# Interface changes in a minibinder against the cyclin-dependent kinases regulatory subunit

The binder covers one face of a β-sheet, and the loops beside it, on a eumetazoan cyclin-dependent kinases regulatory subunit. The strands present aromatic and aliphatic side chains, while the loops add further rings and several acidic groups.

Target sequence: MPQDQISYSDKYFDDKYEYRHVILPSDIAKLVPKNHLMTETEWRNLGVQQSPGWIHYMVHAPEPHVLLFRRPLPISQQRDQNGVSAHGAPIMIG

The starting design is a helical minibinder of 88 residues that meets this surface with its second and third helices.

Starting sequence: SERELRILKRVLLRLIRYMERYINEDNEVVVDSAARAMRREIKRAETAEQADMGIRLLLIVAEAHLGEEKYKELEKAAKEYLAEEAAQ

The two are predicted to dock like this:
Amino acid sequence: MPQDQISYSDKYFDDKYEYRHVILPSDIAKLVPKNHLMTETEWRNLGVQQSPGWIHYMVHAPEPHVLLFRRPLPISQQRDQNGVSAHGAPIMIG
Amino acid sequence: SERELRILKRVLLRLIRYMERYINEDNEVVVDSAARAMRREIKRAETAEQADMGIRLLLIVAEAHLGEEKYKELEKAAKEYLAEEAAQ
Repeated sequence: MPQDQISYSDKYFDDKYEYRHVILPSDIAKLVPKNHLMTETEWRNLGVQQSPGWIHYMVHAPEPHVLLFRRPLPISQQRDQNGVSAHGAPIMIG
Repeated sequence: SERELRILKRVLLRLIRYMERYINEDNEVVVDSAARAMRREIKRAETAEQADMGIRLLLIVAEAHLGEEKYKELEKAAKEYLAEEAAQ
């Protein structure tokens, strides 16, 4: 089907998560629940293909066909809040 | 169209620079990484639809990470920049 062309954004990240959004074609977008966040099984049933661990974490209300995903970074990659804020001198280099 | 593609790319580049003005100690990582992702998408975009996806990413980043006030400011700027670029 033409709408099986689901679009996947490049990833971006903060100190705890990586993020991406996924754009659904209109036919598939009609099946998206408007009042709850989907489980992995639910978004895989829509045809979204990505590695495990991605969490549908927020509804983008203006554009419900856009699915917002994030996935935790490993704890070793997460920024320590105290390590950056000490007047600009790092407490934990690296 | 090719004209629409060029307009949307210019709008997106202006919006990225606007969003970067909000950088602070708490959001630097997410704003920098999102700006880099959007600049890569601009370089790869060959259709107006692809360029429009970059603008959607920017607005999503604003809603999710910068808050409603900044999101509304960027949404307003997107409309203003689009009108300005289309009039040229």

All structures and outcomes described here are computed predictions, plausible but not verified by measurement. Each variant is built on the template, meaning the best design so far, and is compared with it.

## R44K

R44K against the starting template is a tie in predicted binding. Binder Arg44, on helix 2, forms a salt bridge with target Asp10, and lysine keeps it. Either positive side chain appears to serve, and the template retains arginine.

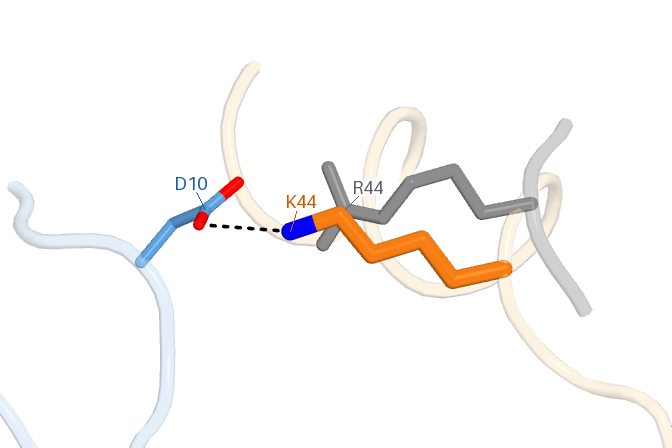
R44K beside target Asp10, with the old side chain in gray, the new one in orange and the target in blue. Dashes in these pictures mark polar contacts in a single prediction; some don't hold up in repeat predictions, and the text doesn't count them.

## E63T

With E63T, the binder is predicted to perform like the template, which stays as it is. Binder Glu63, on helix 3, lies against target Met58 and His60 and hydrogen bonds to the histidine. Threonine gives up only the Met58 contact, which suggests that this one matters little.

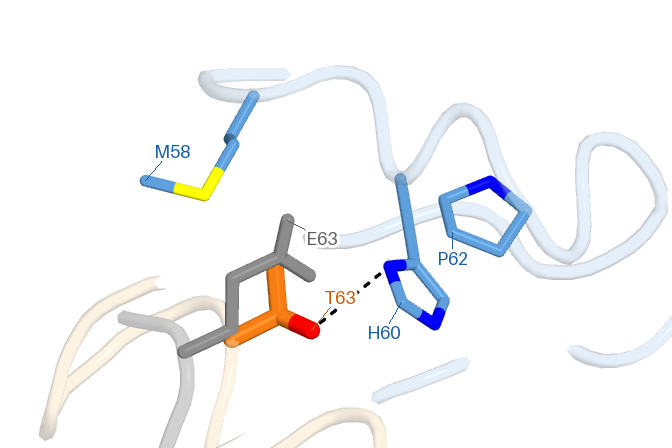
E63T with target Met58, His60 and Pro62.

## E41D

Following E41D, modelled binding is essentially unaltered, and the change is not kept. Binder Glu41, on helix 2, hydrogen bonds to the backbone of target Asp10 but also sits near its negative charge. The shorter aspartate loses the bond and leaves the like charges close together. Elsewhere, binder Ile60 gains a contact with target Glu63.

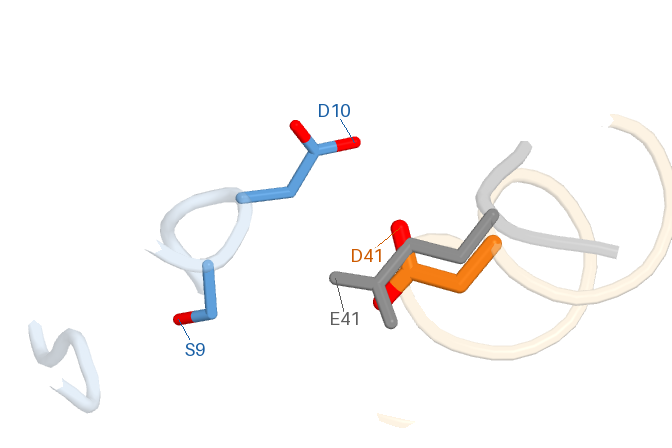
E41D with target Ser9 and Asp10.

## R56K

R56K versus the template gives the predicted advantage to the variant. At this helix 3 position, arginine and lysine both rest against target Glu63 and form a salt bridge with it, so the contacts do not explain the gain. Lys56 is carried forward.

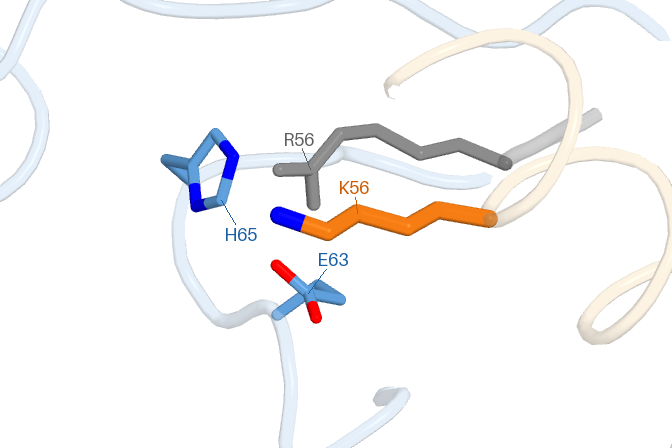
R56K with target Glu63 and His65.

## I60T

Carrying I60T, the binder is expected to underperform the template. Binder Ile60, on helix 3, nestles among target His21, His60, Val66 and Leu68. The smaller, more polar threonine no longer reaches Val66, which may account for the loss in this setting. New contacts from binder Glu41 to target Ser9 and from binder Lys56 to target His65 evidently do not compensate.

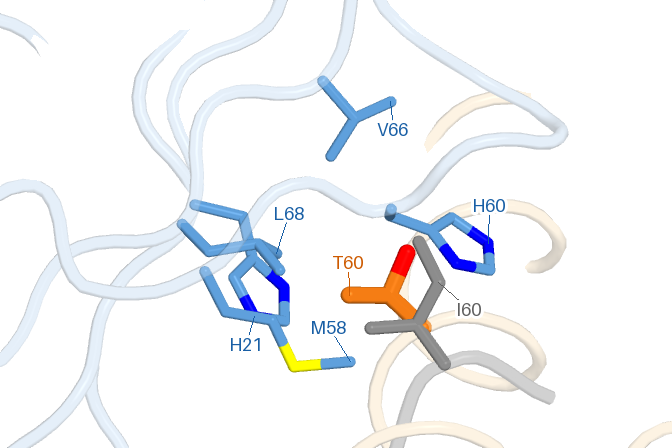
I60T with target His21, Met58, His60, Val66 and Leu68.

## S33L

After S33L, predicted binding is greatly reduced. Binder Ser33, on helix 2, fits against target Tyr12 and Phe13 and hydrogen bonds to the Phe13 backbone. With leucine, the binder has no reliable placement on the target. The likely reason is that leucine both lacks the hydroxyl and needs more room.

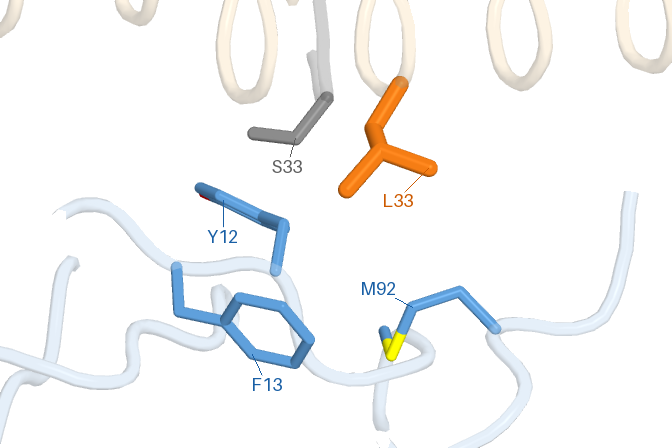
S33L with target Tyr12, Phe13 and Met92.

## S33R

Between S33R and the template, the template has a large predicted advantage. Again the complex cannot be modelled with confidence. Arginine can donate hydrogen bonds but is probably too long to replace serine against the backbone of target Phe13, so polarity alone seems insufficient here.

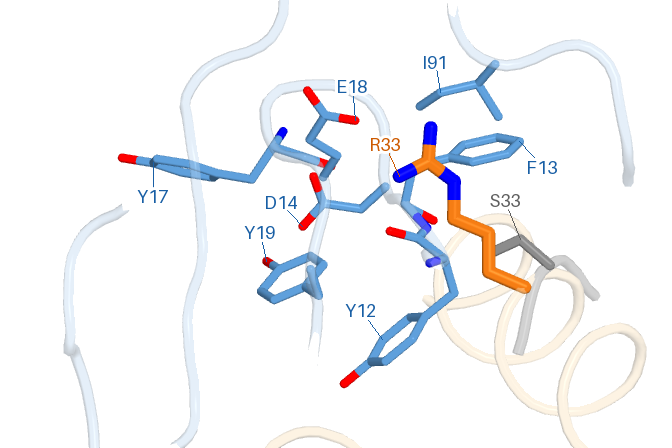
S33R overlaid on the template's pose, with target residues including Tyr12, Phe13, Asp14 and Tyr19.

## M53Q/A64G

With M53Q/A64G, both on helix 3, the binder is predicted to fall short of the template. Glutamine preserves the contact of binder Met53 with target Ile23, though it is a more polar partner. Glycine removes the methyl group that binder Ala64 sets against target Met58, leaving only a glancing contact, and may also loosen the helix. Either change could be responsible, and neither is kept.

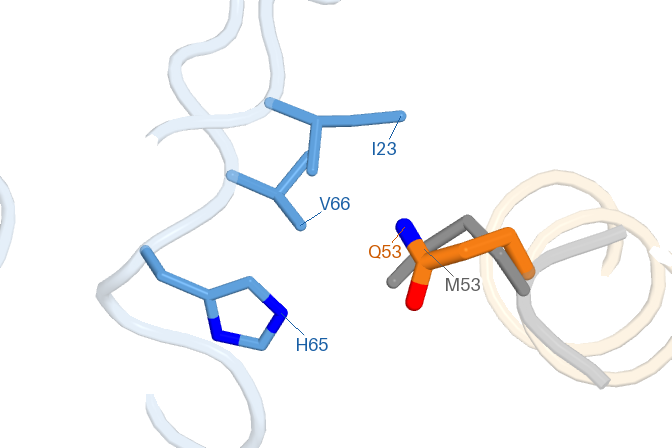
M53Q with target Ile23, His65 and Val66.

## R44Y/I60T

Following R44Y/I60T, computed binding drops sharply. No dependable pose emerges, so the new contacts are unknown. I60T alone costs less on this same template, which points to an added penalty from binder Tyr44. Unlike arginine or lysine, tyrosine has no positive charge to pair with target Asp10.

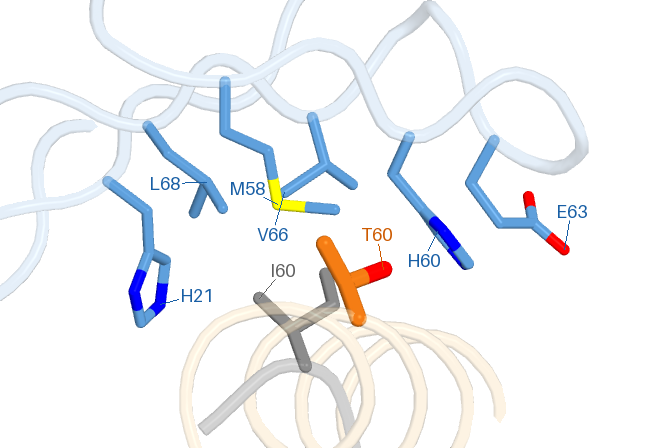
I60T with target His21, Met58, His60, Glu63, Val66 and Leu68.

## I60T/E63D

I60T/E63D set against the template gives the variant the advantage in predicted binding. Binder Thr60 again touches target His21, His60 and Leu68 while losing Val66. Binder Asp63 keeps the packing and hydrogen bond with target His60 and also meets Met58, which the glutamate does not do in this template.

Since I60T alone is unfavorable, Asp63 appears to more than offset it, perhaps because the two smaller side chains seat helix 3 better together. E63D is not tested alone, and both changes enter the template.

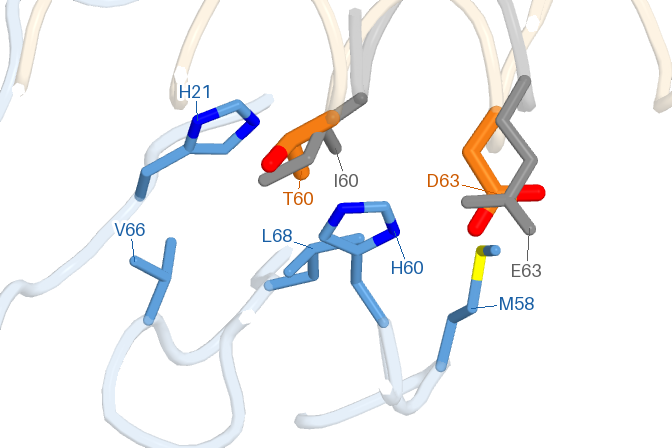
I60T/E63D with target His21, Met58, His60, Val66 and Leu68.

## I42L

The I42L binder is expected to do about as well as the template. Neither isoleucine nor leucine at this helix 2 position makes a lasting contact with the target, consistent with a neutral exchange of similar hydrophobic residues. The template is unchanged.

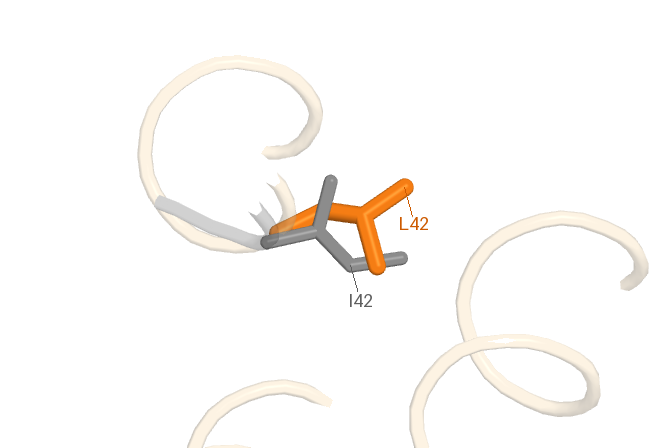
I42L, with no target residue near enough to be shown.

## V30S

After V30S, modelled binding is much weaker. Binder Val30, on helix 2, lies across target Tyr12, Phe13 and Asp14. Serine packs only against Asp14, although its backbone hydrogen bonds to that of Phe13. Losing nonpolar cover over the aromatic residues is a plausible cause.

The effects spread: binder Val29 leaves target Phe13, and binder Glu41 parts from target Asp10. Binder Thr60 gains target Val66 and binder His65 hydrogen bonds to target Tyr57, without rescuing the variant.

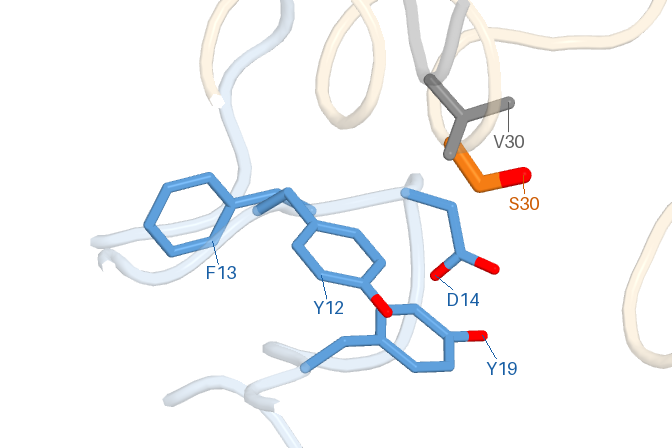
V30S with target Tyr12, Phe13, Asp14 and Tyr19.

## V29Y

V29Y versus the template favors the template in predicted binding. Binder Val29, on helix 2, touches target Phe13 and Asp14, whereas tyrosine lies along Asp14 and Asp15. Trading an aromatic neighbor for an acidic one probably gives poorer hydrophobic packing, even though binder Thr60 picks up target Val66 and binder Tyr71 picks up target Pro62.

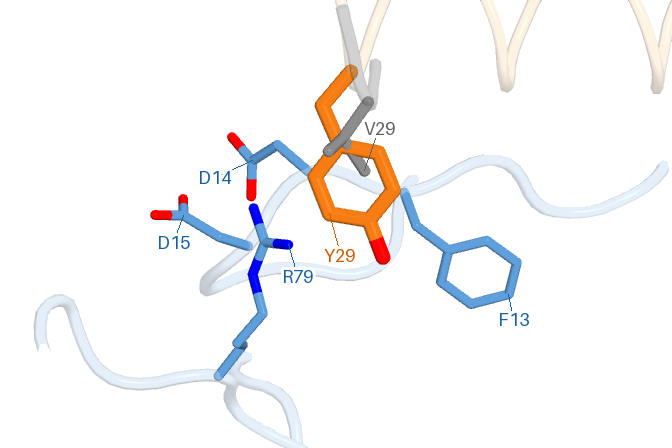
V29Y with target Phe13, Asp14, Asp15 and Arg79.

## Y22L

With Y22L, the binder is predicted to outperform the template. This helix 1 position has no persistent contact with the target before or after, so the interface offers no direct explanation. Leucine may suit the binder's own fold better, and it is carried forward.

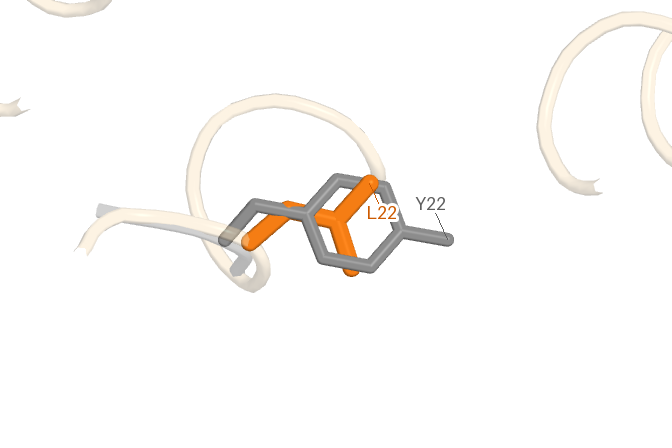
Y22L, with no target residue within drawing range.

## K56R

Following K56R, predicted binding is reduced. In the current template, binder Lys56 leans on target Glu63 without a salt bridge, and arginine replaces that packing with one. The result agrees with R56K and shows that gaining a salt bridge need not improve a design. Lysine stays.

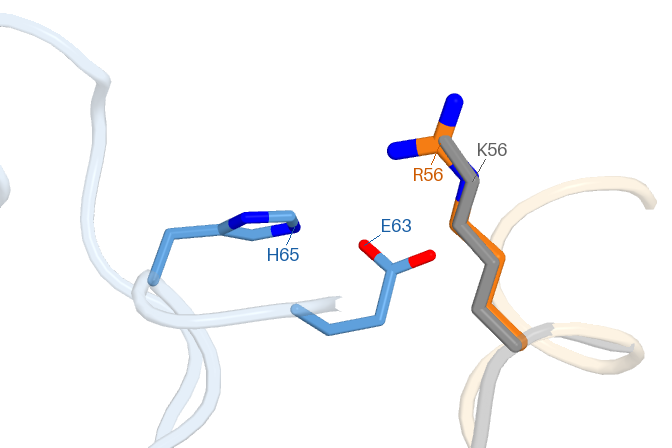
K56R with target Glu63 and His65.

## E41R/I42L

Between E41R/I42L and the template, the computed advantage goes to the variant, and both changes are kept. Binder Arg41 only grazes target Ser9 and Asp10, giving up the glutamate's hydrogen bond but also removing its negative charge from beside Asp10. Binder Leu42 still makes no stable target contact.

Relief of repulsion is a reasonable inference, since E41D keeps the charge and gains nothing, and I42L is neutral on an earlier template. E41R is not tested alone, however.

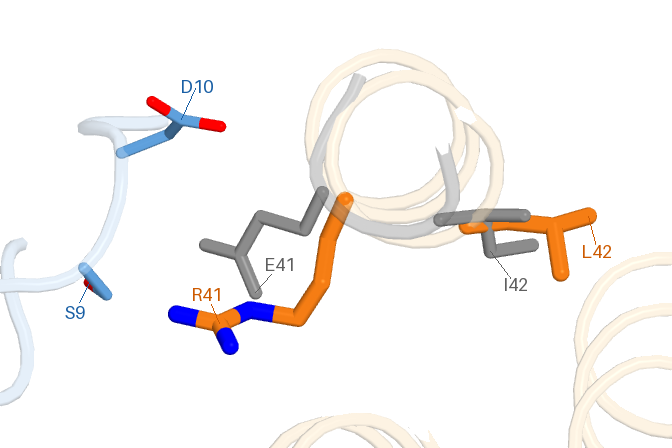
E41R/I42L with target Ser9 and Asp10.

## A34I

Carrying A34I, the binder is expected to fall far below the template. Alanine and isoleucine at this helix 2 position both touch target Tyr12, but the branched side chain probably wedges the surfaces apart. Consistent with a shifted fit, binder Thr60 loses target His21 and binder His65 gains a hydrogen bond to target Tyr57.

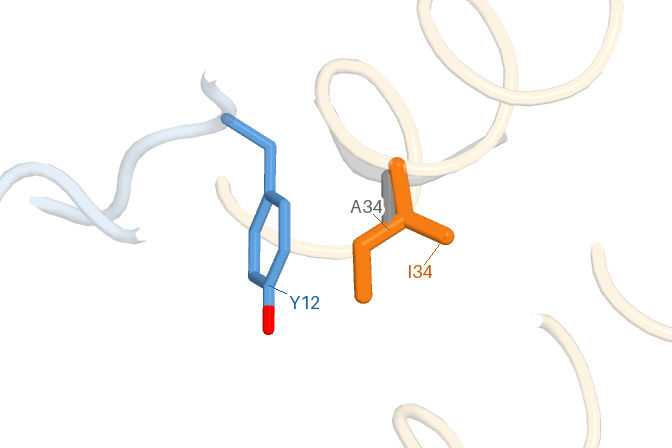
A34I with target Tyr12.

## L57A

After L57A, modelled binding is weaker. Binder Leu57, on helix 3, spans target His21, Ile23 and Val66, while alanine reaches only His21, probably leaving a gap over the sheet. Target Tyr12 loses its contact with binder Val30 and its hydrogen bond with binder His65, and binder Thr60 trades target His21 for Val66. Binder Val30 now touches target Tyr19 and binder Arg41 hydrogen bonds to target Ser7, but these gains seem insufficient.

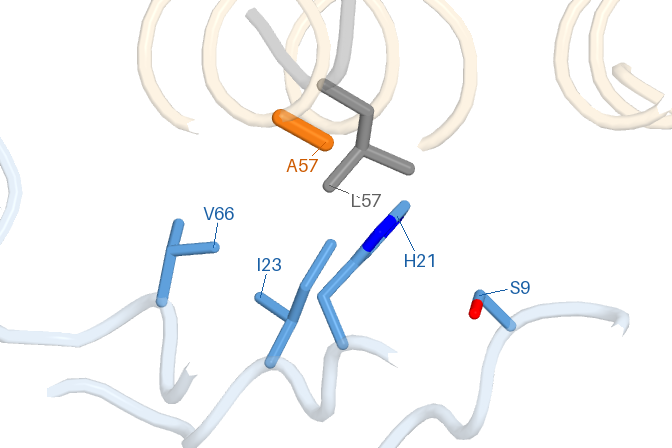
L57A with target Ser9, His21, Ile23 and Val66.

## Y22L/E41R/I42L/R56K/I60T/E63D

The best design overall combines these changes. Its predicted binding is far better than that of the starting design, and its interface is modelled with confidence. Helices 2 and 3 still dominate, joined by binder Tyr71 on helix 4 against target His60.

Final sequence: SERELRILKRVLLRLIRYMERLINEDNEVVVDSAARAMRRRLKRAETAEQADMGIKLLLTVADAHLGEEKYKELEKAAKEYLAEEAAQ

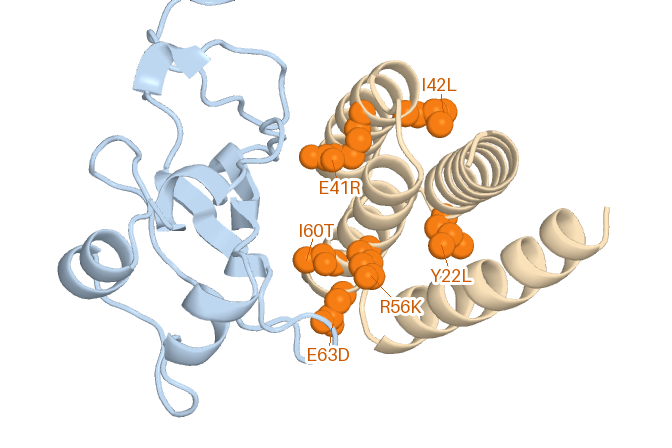
The whole final complex, with the target in pale blue, the binder in pale orange and side chains that differ from the start as orange spheres.

## What this target wants from a binder

Around target Tyr12 and Phe13, the predictions favor a close fit from helix 2: valines at binder positions 29 and 30, a small hydrogen-bonding serine at 33 and alanine at 34. Near target Asp10, they favor positive side chains, with salt bridges from binder positions 40 (never varied) and 44, and apparently no acid at 41.

On helix 3, they favor a substantial hydrophobic residue at 57 over the sheet, lysine rather than arginine at 56, and Met53 and Ala64 retained together. Binder Thr60 is favored only alongside Asp63, which hydrogen bonds to target His60. Away from the interface, leucine is preferred to tyrosine at binder position 22.

The largest predicted penalties, and so the changes most worth avoiding, come from bulk at binder positions 33 or 34, serine at 30, and tyrosine at 44 in combination with Thr60.